Target: cystatin domain-containing protein from Unidentata.

Target sequence: MMAGGLSTPKPATPEVQAIAEQVKAQLEAKVNQSCPIYEAVSYCLQVVAGTNYFIKVHVGPGEKDFAHLRVFEALPVYGGQVELAGFQLGKTRDEPIAYF

Starting nanobody, numbered sequentially along the chain: EVQLLESGGGEVQPGGSLRLSCAASGFTFRIFVMSWYRQAPGKQREWVSTINILGVTHYAESVKGRFTISRDNAKNTLYLQMSSLRAEDTAVYYCAARDPSRKYPPSTVDEGQDYWGQGTLVTVKP

Backbone model:
């Protein structure tokens, strides 16, 4: 495992938005705030015993209102859960997704 | 009503190929994680392969390089292309679907699936 070993970033799709929606409540709980703006912008993948998604999500109207989410999707054989495994706030639209 | 209907099973010689299909209805197929399992006579059901909603695939070690899972979201159909079949691949093959938004505690191999098909028999002659 190396820093920056993520896949090339791709634009979000409706499927990526669906993954982001699955952890929206978890993010809201951790930041103690609702996110009425919540739009996936781009993502990277890391294949493990499941899949790690690193998703850039637009979460407010300001220039620094982007978040990078690390979302872990376990294989169904290992429980199948989708969990918010980490996040970074205060990102900008063009700031590249980095491993975290 | 949710349905998963497998087809394409049959008898084949060793080294042969078969393509299994699983027609899905009653749920939004494109946002479900889809899997194949198999159960040989007298054995526990075992995981074969999984394809997630972005098309990322995973395989059990015993089938890597020989089986290919795929999905066609426009036709609500899951596929398993099986090649280089061996006698130990003889089993009933099951399609399974998981809503990835459902939360389950960590558990055994079969836990975490929301829907199961009825199975299709694959027999690889000795």
């Amino acid at each position: 495992m190396m820093a920056g070993g993520l896949s090339t970033p791709k634009p979000a799709t409706p499927e990526v938005q669906a993954i982001a929606e699955q952890v929206k409540a978890q993010l809201e709980a951790k930041v103690n705030q609702s996110c009425p703006i919540y739009e996936a912008v781009s993502y990277c993948l890391q294949v493990v015993a499941g899949t790690n998604y690193f998703i850039k999500v637009h979460v407010g109207p300001g220039e620094k209102d982007f978040a990078h989410l690390r979302v872990f999707e376990a294989l169904p054989v290992y429980g199948g859960q989708v969990e918010l495994a980490g996040f970074q706030l205060g990102k900008t639209r063009d700031e590249p997704i980095a491993y975290f | 009503e949710v349905q998963l209907l497998e087809s394409g099973g049959g008898e084949v010689q060793p080294g042969g190929s078969l393509r299994l299909s699983c027609a899905a209805s009653g749920f939004t197929f494109r946002i479900f994680v889809m899997s194949w399992y198999r159960q040989a006579p007298g054995k526990q059901r075992e995981w074969v392969s999984t394809i997630n909603i972005l098309g990322v695939t995973h395989y059990a070690e015993s089938v890597k390089g020989r089986f290919t899972i795929s999905r066609d979201n426009a036709k609500n159909t899951l596929y398993l292309q099986m090649s280089s079949l061996r006698a130990e691949d003889t089993a009933v093959y099951y399609c399974a679907a998981r809503d990835p938004s459902r939360k389950y505690p960590p558990s055994t191999v079969d836990e975490g699936q929301d829907y199961w098909g009825q199975g299709t028999l694959v027999t690889v002659k000795p």

All structures and changes in binding described here are computed, and none has been checked by measurement.

## V109→T

The V109→T variant is predicted to keep about the same affinity as the starting nanobody. This CDR3 position has no lasting contact with the target as either valine or threonine, so exchanging a methyl for a hydroxyl probably matters little. The starting sequence remains the template, the best design so far and the one on which the next variant is built.

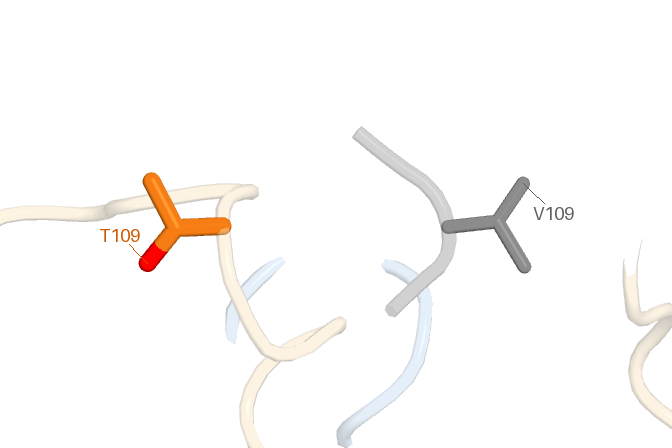
V109→T, with the old binder laid onto the new pose, the old side chain gray and the new one orange; target residues, blue in other close-ups, are too distant to appear. Only one of the repeated predictions is pictured each time, with dashes for its possible hydrogen bonds; the description keeps to bonds found in a majority of the models.

## L54→W + R98→Y

The predicted effect of L54→W + R98→Y on binding is unfavorable. In the template, L54 of CDR2 nestles among target helix residues E15, V16 and I19 and strand residues Y43 and Y53. R98 of CDR3 lies against target P76 and G80 and hydrogen-bonds to the backbone of G79 and G80.

The variant cannot be placed reliably on the target. Tryptophan may be too bulky for the leucine's site, and tyrosine may fail to replace arginine's hydrogen bonds, but the two effects cannot be separated. Neither mutation is kept.

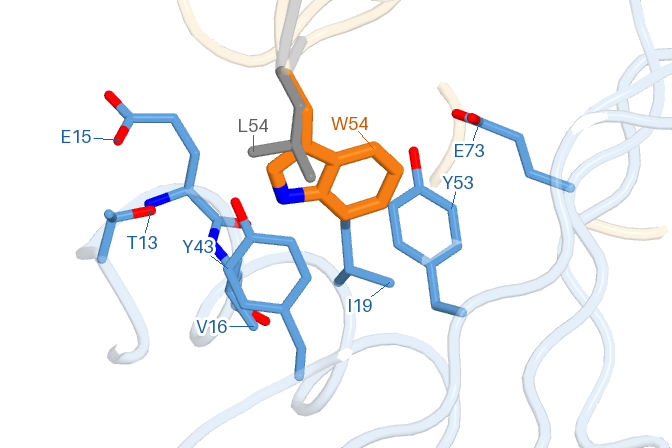
L54→W, with the variant laid onto the earlier design's pose, among target T13, E15, V16, I19, Y43, Y53 and E73.

## R30→K + P100→T

Evaluated with R30→K + P100→T, the binder is expected to bind about as strongly as the template. In CDR1, R30 forms a salt bridge with target E15 that lysine does not maintain. In CDR3, P100 only grazes target Q22, E73, G80 and V82, whereas T100 makes a backbone hydrogen bond to Q22. A loss and a gain may cancel, or both may be minor. The template is unchanged.

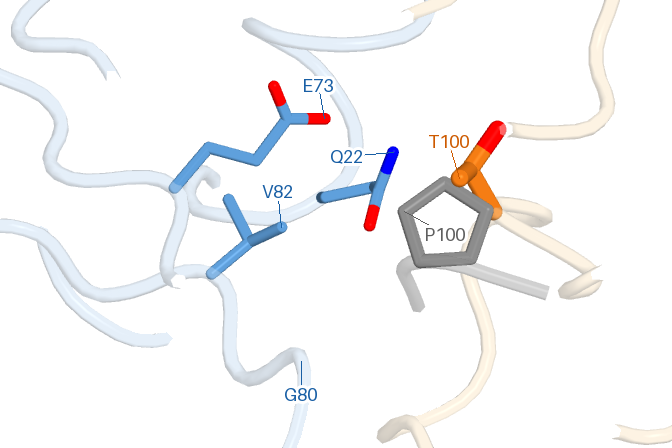
P100→T with target Q22, E73, G80 and V82.

## P100→I

Variant P100→I is modelled as a far tighter binder than the template. Isoleucine replaces proline's glancing contacts with packing against A18 and Q22 on the target helix. Elsewhere, binder L54 loses contact with target I19, and binder S101 loses its packing and backbone hydrogen bond to Q22.

A larger hydrophobic side chain against the helix seems to outweigh those losses, and release from proline's backbone constraint may also help. This variant becomes the template.

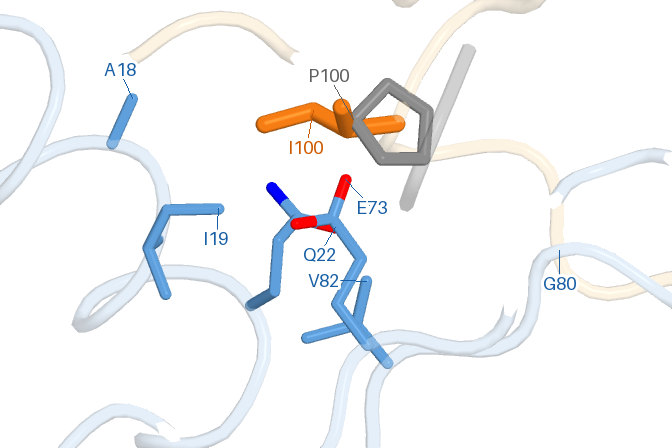
P100→I with target A18, I19, Q22, E73, G80 and V82.

## H58→T + S101→Y

With H58→T + S101→Y applied, predicted binding is greatly reduced. The template's H58, in CDR2, rests on target V47, G50 and L75 and hydrogen-bonds to the backbone of V48 and G50. Its S101 only brushes target Q22.

No dependable pose emerges for the variant. Threonine is plausibly too short to do the histidine's job, although the bulky tyrosine could also contribute. Both mutations are dropped.

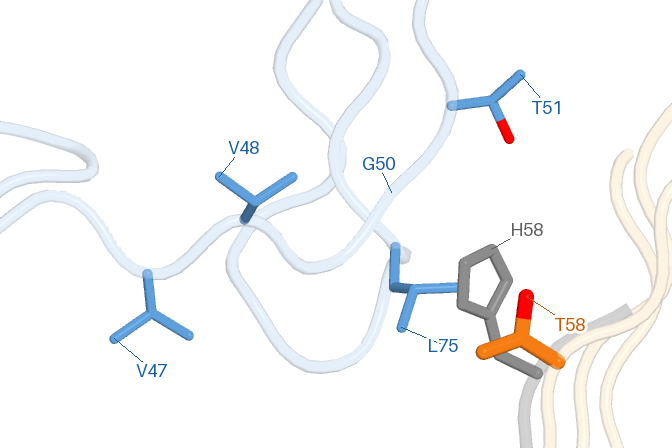
H58→T with target V47, V48, G50, T51 and L75.

## H58→P

The H58→P variant is predicted to lose much of its affinity, and its position on the target is uncertain. Proline cannot donate hydrogen bonds to the target backbone at V48 and G50, and it may distort the binder's own strand. As a single mutation, it points more directly to the importance of the histidine, which the template retains.

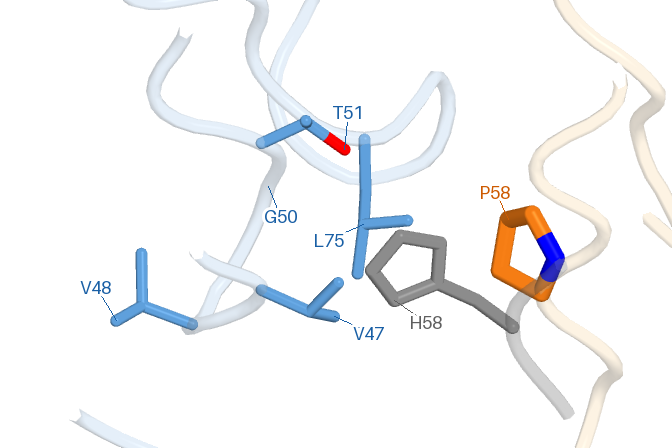
H58→P with target V47, V48, G50, T51 and L75.

## S101→R

For S101→R, the computed effect on binding is favorable. Serine scarcely reaches target Q22, while arginine packs against it. The longer side chain probably extends CDR3's coverage of the helix. No salt bridge appears, so there is no clear sign that the charge is responsible. R101 joins I100 in the template.

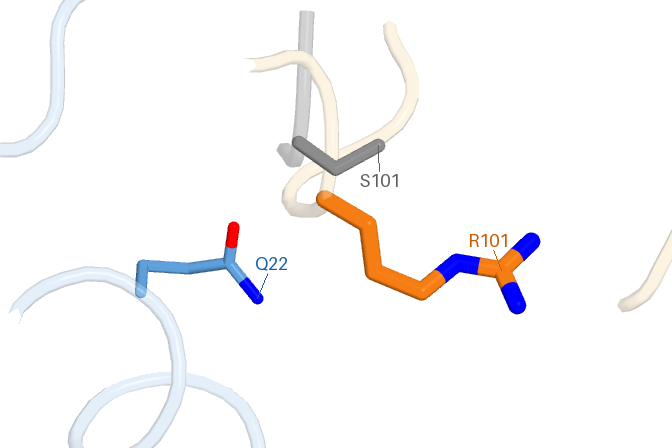
S101→R beside target Q22.

## R30→K + E111→I

On evaluation, R30→K + E111→I is predicted to bind more weakly than the template. Binder R30's salt bridge with target E15 gives way to a faint contact from lysine. In CDR3, E111 skims target P76 and V77, whereas I111 settles on V77. Binder T50 also gains packing on P76.

The added packing does not produce a net gain. The lost salt bridge is a plausible cause, but R30→K is tolerated alongside P100→T, so the blame remains uncertain. The pair is not carried forward.

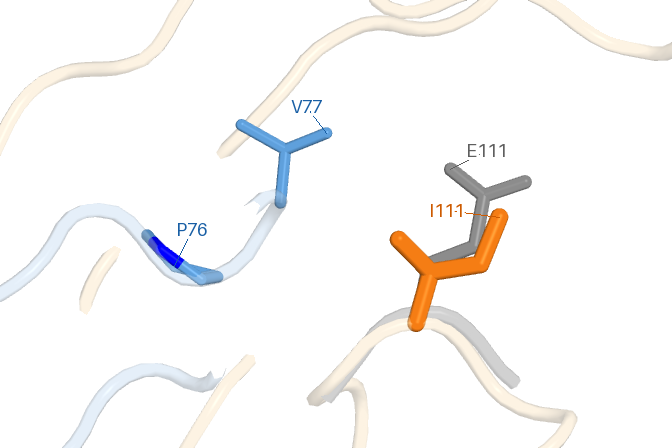
E111→I with target P76 and V77.

## F32→Y + Y104→N

Variant F32→Y + Y104→N is roughly on par with the template in modelled affinity. Neither binder position, 32 in CDR1 or 104 in CDR3, holds a consistent contact with the target before or after, which probably explains the tolerance. Binder T50 again picks up target P76, with no evident benefit. The template stays as it is.

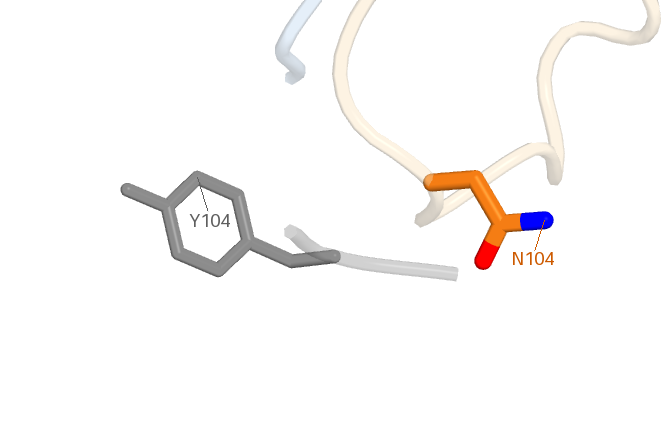
Y104→N, with the old binder laid onto the new pose and no target residue near enough to draw.

## L54→G

With L54→G in place, binding is expected to fall sharply. Leucine packs against target E15, V16, Y43 and Y53, while glycine keeps only marginal contact with E15 and Y53.

The rest of CDR2 rearranges its contacts. Binder N52 gains packing on target E73, and binder V56 on L45 and T51. However, N52 loses its hydrogen bond to T51, and binder H58 loses both its packing on target V47 and its bond to the V48 backbone. Leucine thus appears to fill the space between helix and sheet and to steady its neighbors, and it stays in the template.

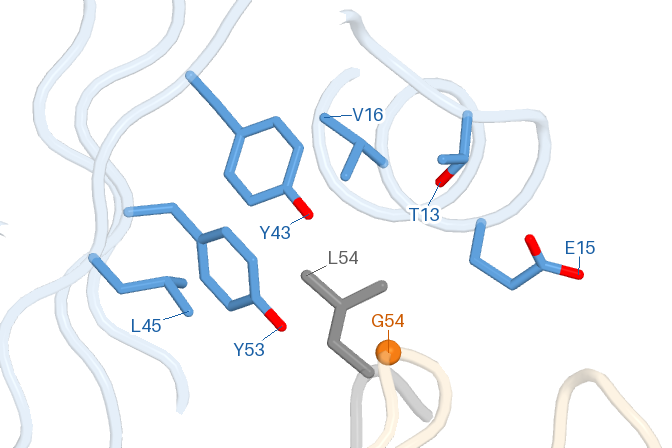
L54→G with target T13, E15, V16, Y43, L45 and Y53.

## V33→D

The predicted effect of V33→D on binding is strongly unfavorable. V33 in CDR1 sits against target P76, whereas aspartate brings a negative charge close to target E73. Binder N52 loses its hydrogen bonds to T51 and E73, and binder T50 loses contact with target L75.

New packing, from binder I31 to target A18 and from binder W47 and T50 to P76, does not compensate. Charge repulsion and the disturbed hydrogen bonds probably both contribute. Valine is retained.

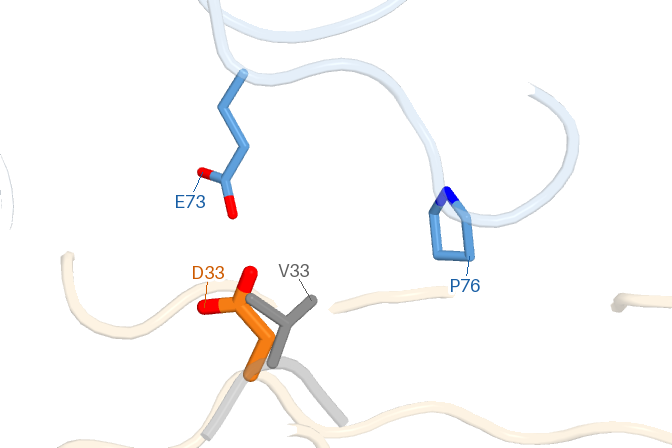
V33→D with target E73 and P76.

## E111→R + Q113→I

Evaluated together, E111→R + Q113→I give stronger predicted binding than the template. Where binder E111 only skirts target P76 and V77, arginine packs against G79 in the same loop. Binder position 113 touches P76 lightly as either residue, and binder T50 gains packing on P76.

The G79 contact is a plausible source of the gain, but neither mutation is tested alone, so the credit belongs to the pair. Both enter the template.

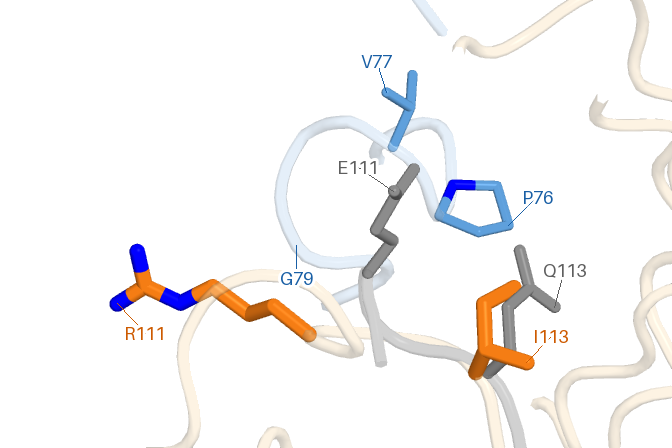
E111→R + Q113→I with target P76, V77 and G79.

## V33→K

The V33→K variant suffers a large loss of predicted affinity. Lysine trades valine's contact with target P76 for packing and a salt bridge with E73, plus a hydrogen bond to the A74 backbone. Binder L54 also regains target I19. Against this, binder T50 loses its packing on target L75, N52 its hydrogen bond to target T51, and H58 its bond to the target's V48 backbone.

Both charges fare badly at position 33, even when one finds a partner. The site seems to need a compact, uncharged residue that leaves CDR2 undisturbed, and the template keeps V33.

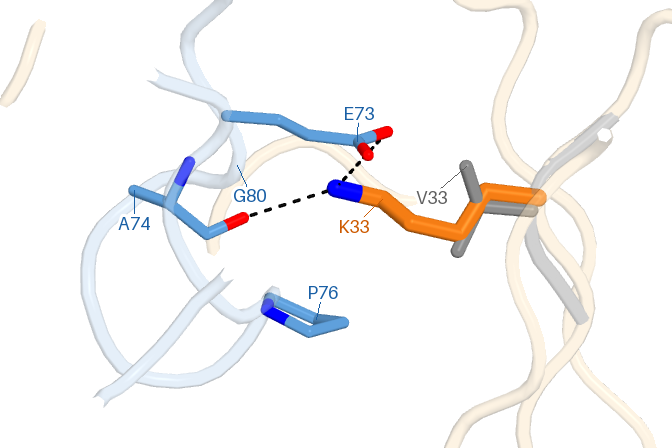
V33→K with target E73, A74, P76 and G80.

## R30→M + R111→V

R30→M + R111→V has an unfavorable effect on computed binding. Methionine still lies against target E15 but cannot form the salt bridge. Valine loses R111's contact with target G79 and only grazes P76 and V77. Each mutation removes an interaction and a positive charge, so either or both could be responsible. The two arginines stay.

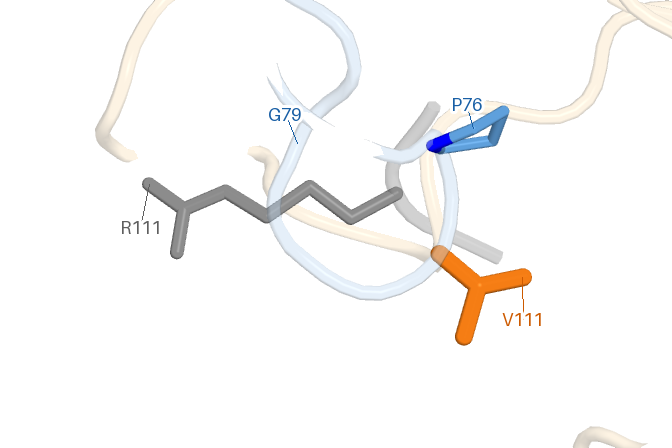
R111→V with target P76 and G79.

## S35→N

When S35→N is evaluated, the modelled binder holds the target more weakly than the template does. Serine at this CDR1 position hardly meets target P76, while asparagine packs against it. The contacts alone do not explain the loss, though crowding or burial of an unpaired amide is possible. The mutation is not kept.

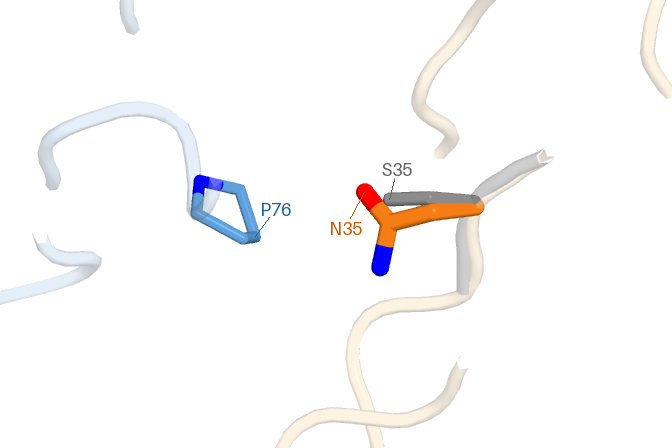
S35→N beside target P76.

## N52→Y + V56→I

Variant N52→Y + V56→I is predicted to be a far looser binder than the template. In the template's CDR2, N52 hydrogen-bonds to target T51, Y53 and E73, and V56 rests on target V47. The variant yields no trustworthy pose. An aromatic ring in that polar network looks more disruptive than one extra carbon at position 56, but this pair cannot establish that. Both are set aside.

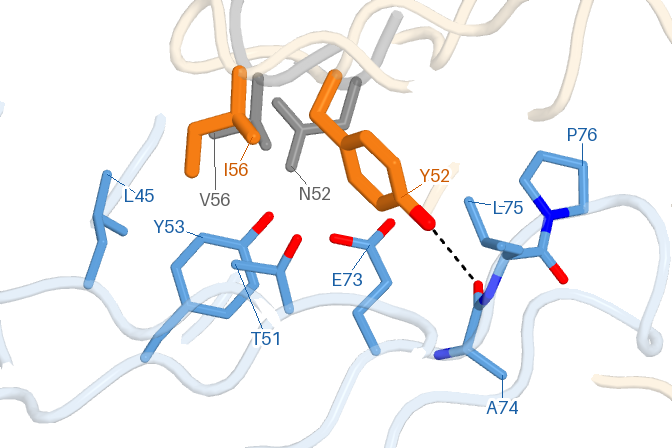
N52→Y + V56→I with target L45, T51, Y53, E73, A74, L75 and P76.

## N52→H

With N52→H applied, binding is expected to be much weaker, and the binder again has no well-defined placement. Histidine can donate and accept hydrogen bonds, but its ring probably cannot match the fit of asparagine's amide among target T51, Y53 and E73. Changing position 52 alone is enough for a large predicted loss, and the template keeps N52.

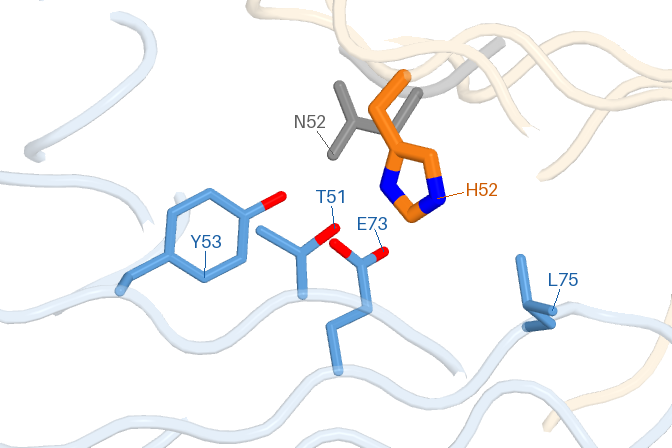
N52→H with target T51, Y53, E73 and L75.

## Best design and what the target favors

The best design carries P100→I + S101→R + E111→R + Q113→I. It is predicted to bind far better than the starting nanobody, with moderate confidence in the modelled interface.

Its sequence: EVQLLESGGGEVQPGGSLRLSCAASGFTFRIFVMSWYRQAPGKQREWVSTINILGVTHYAESVKGRFTISRDNAKNTLYLQMSSLRAEDTAVYYCAARDIRRKYPPSTVDRGIDYWGQGTLVTVKP

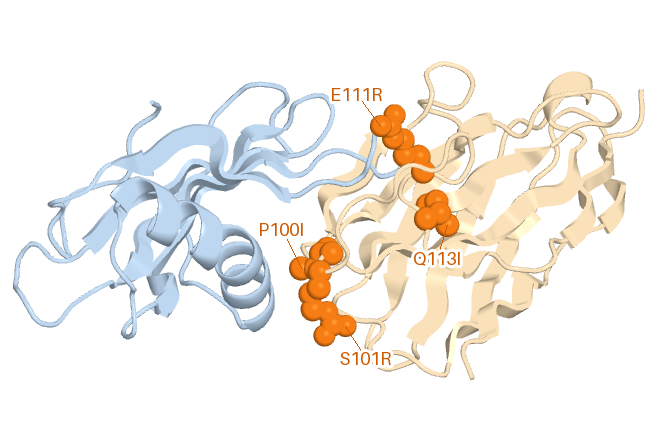
The final complex, with the target pale blue, the binder pale orange and the side chains that differ from the start as orange spheres.

The predictions favor a binder whose CDR2 closely fits the target's sheet. That means a small amide at 52 for target T51, Y53 and E73, a leucine at 54 between the target's helix and its Y43 and Y53, and a histidine at 58 to bond with the target backbone at V48 and G50.

Along the target helix, they favor hydrophobic isoleucine at binder position 100, which contacts target I19 in the final model, and a long arginine at 101 against Q22. Binder R30 pairs with target E15 and seems worth keeping, although it is never mutated alone.

At the target loop from L75 to G80, they favor compact, nonpolar V33 and small S35 on the binder, with R111 and I113 taken as a pair. Binder R98 hydrogen-bonds to this loop's backbone, and W47 and T50 pack against it, but their individual contributions are untested.

The changes to avoid in the binder are a charge at 33, a ring at 52, glycine at 54, proline at 58 and asparagine at 35. Positions 32, 104 and 109 make no stable contact and tolerate the mutations tried. A new contact, even a salt bridge, is no assurance of better predicted binding, particularly when CDR2's hydrogen bonds are lost in exchange.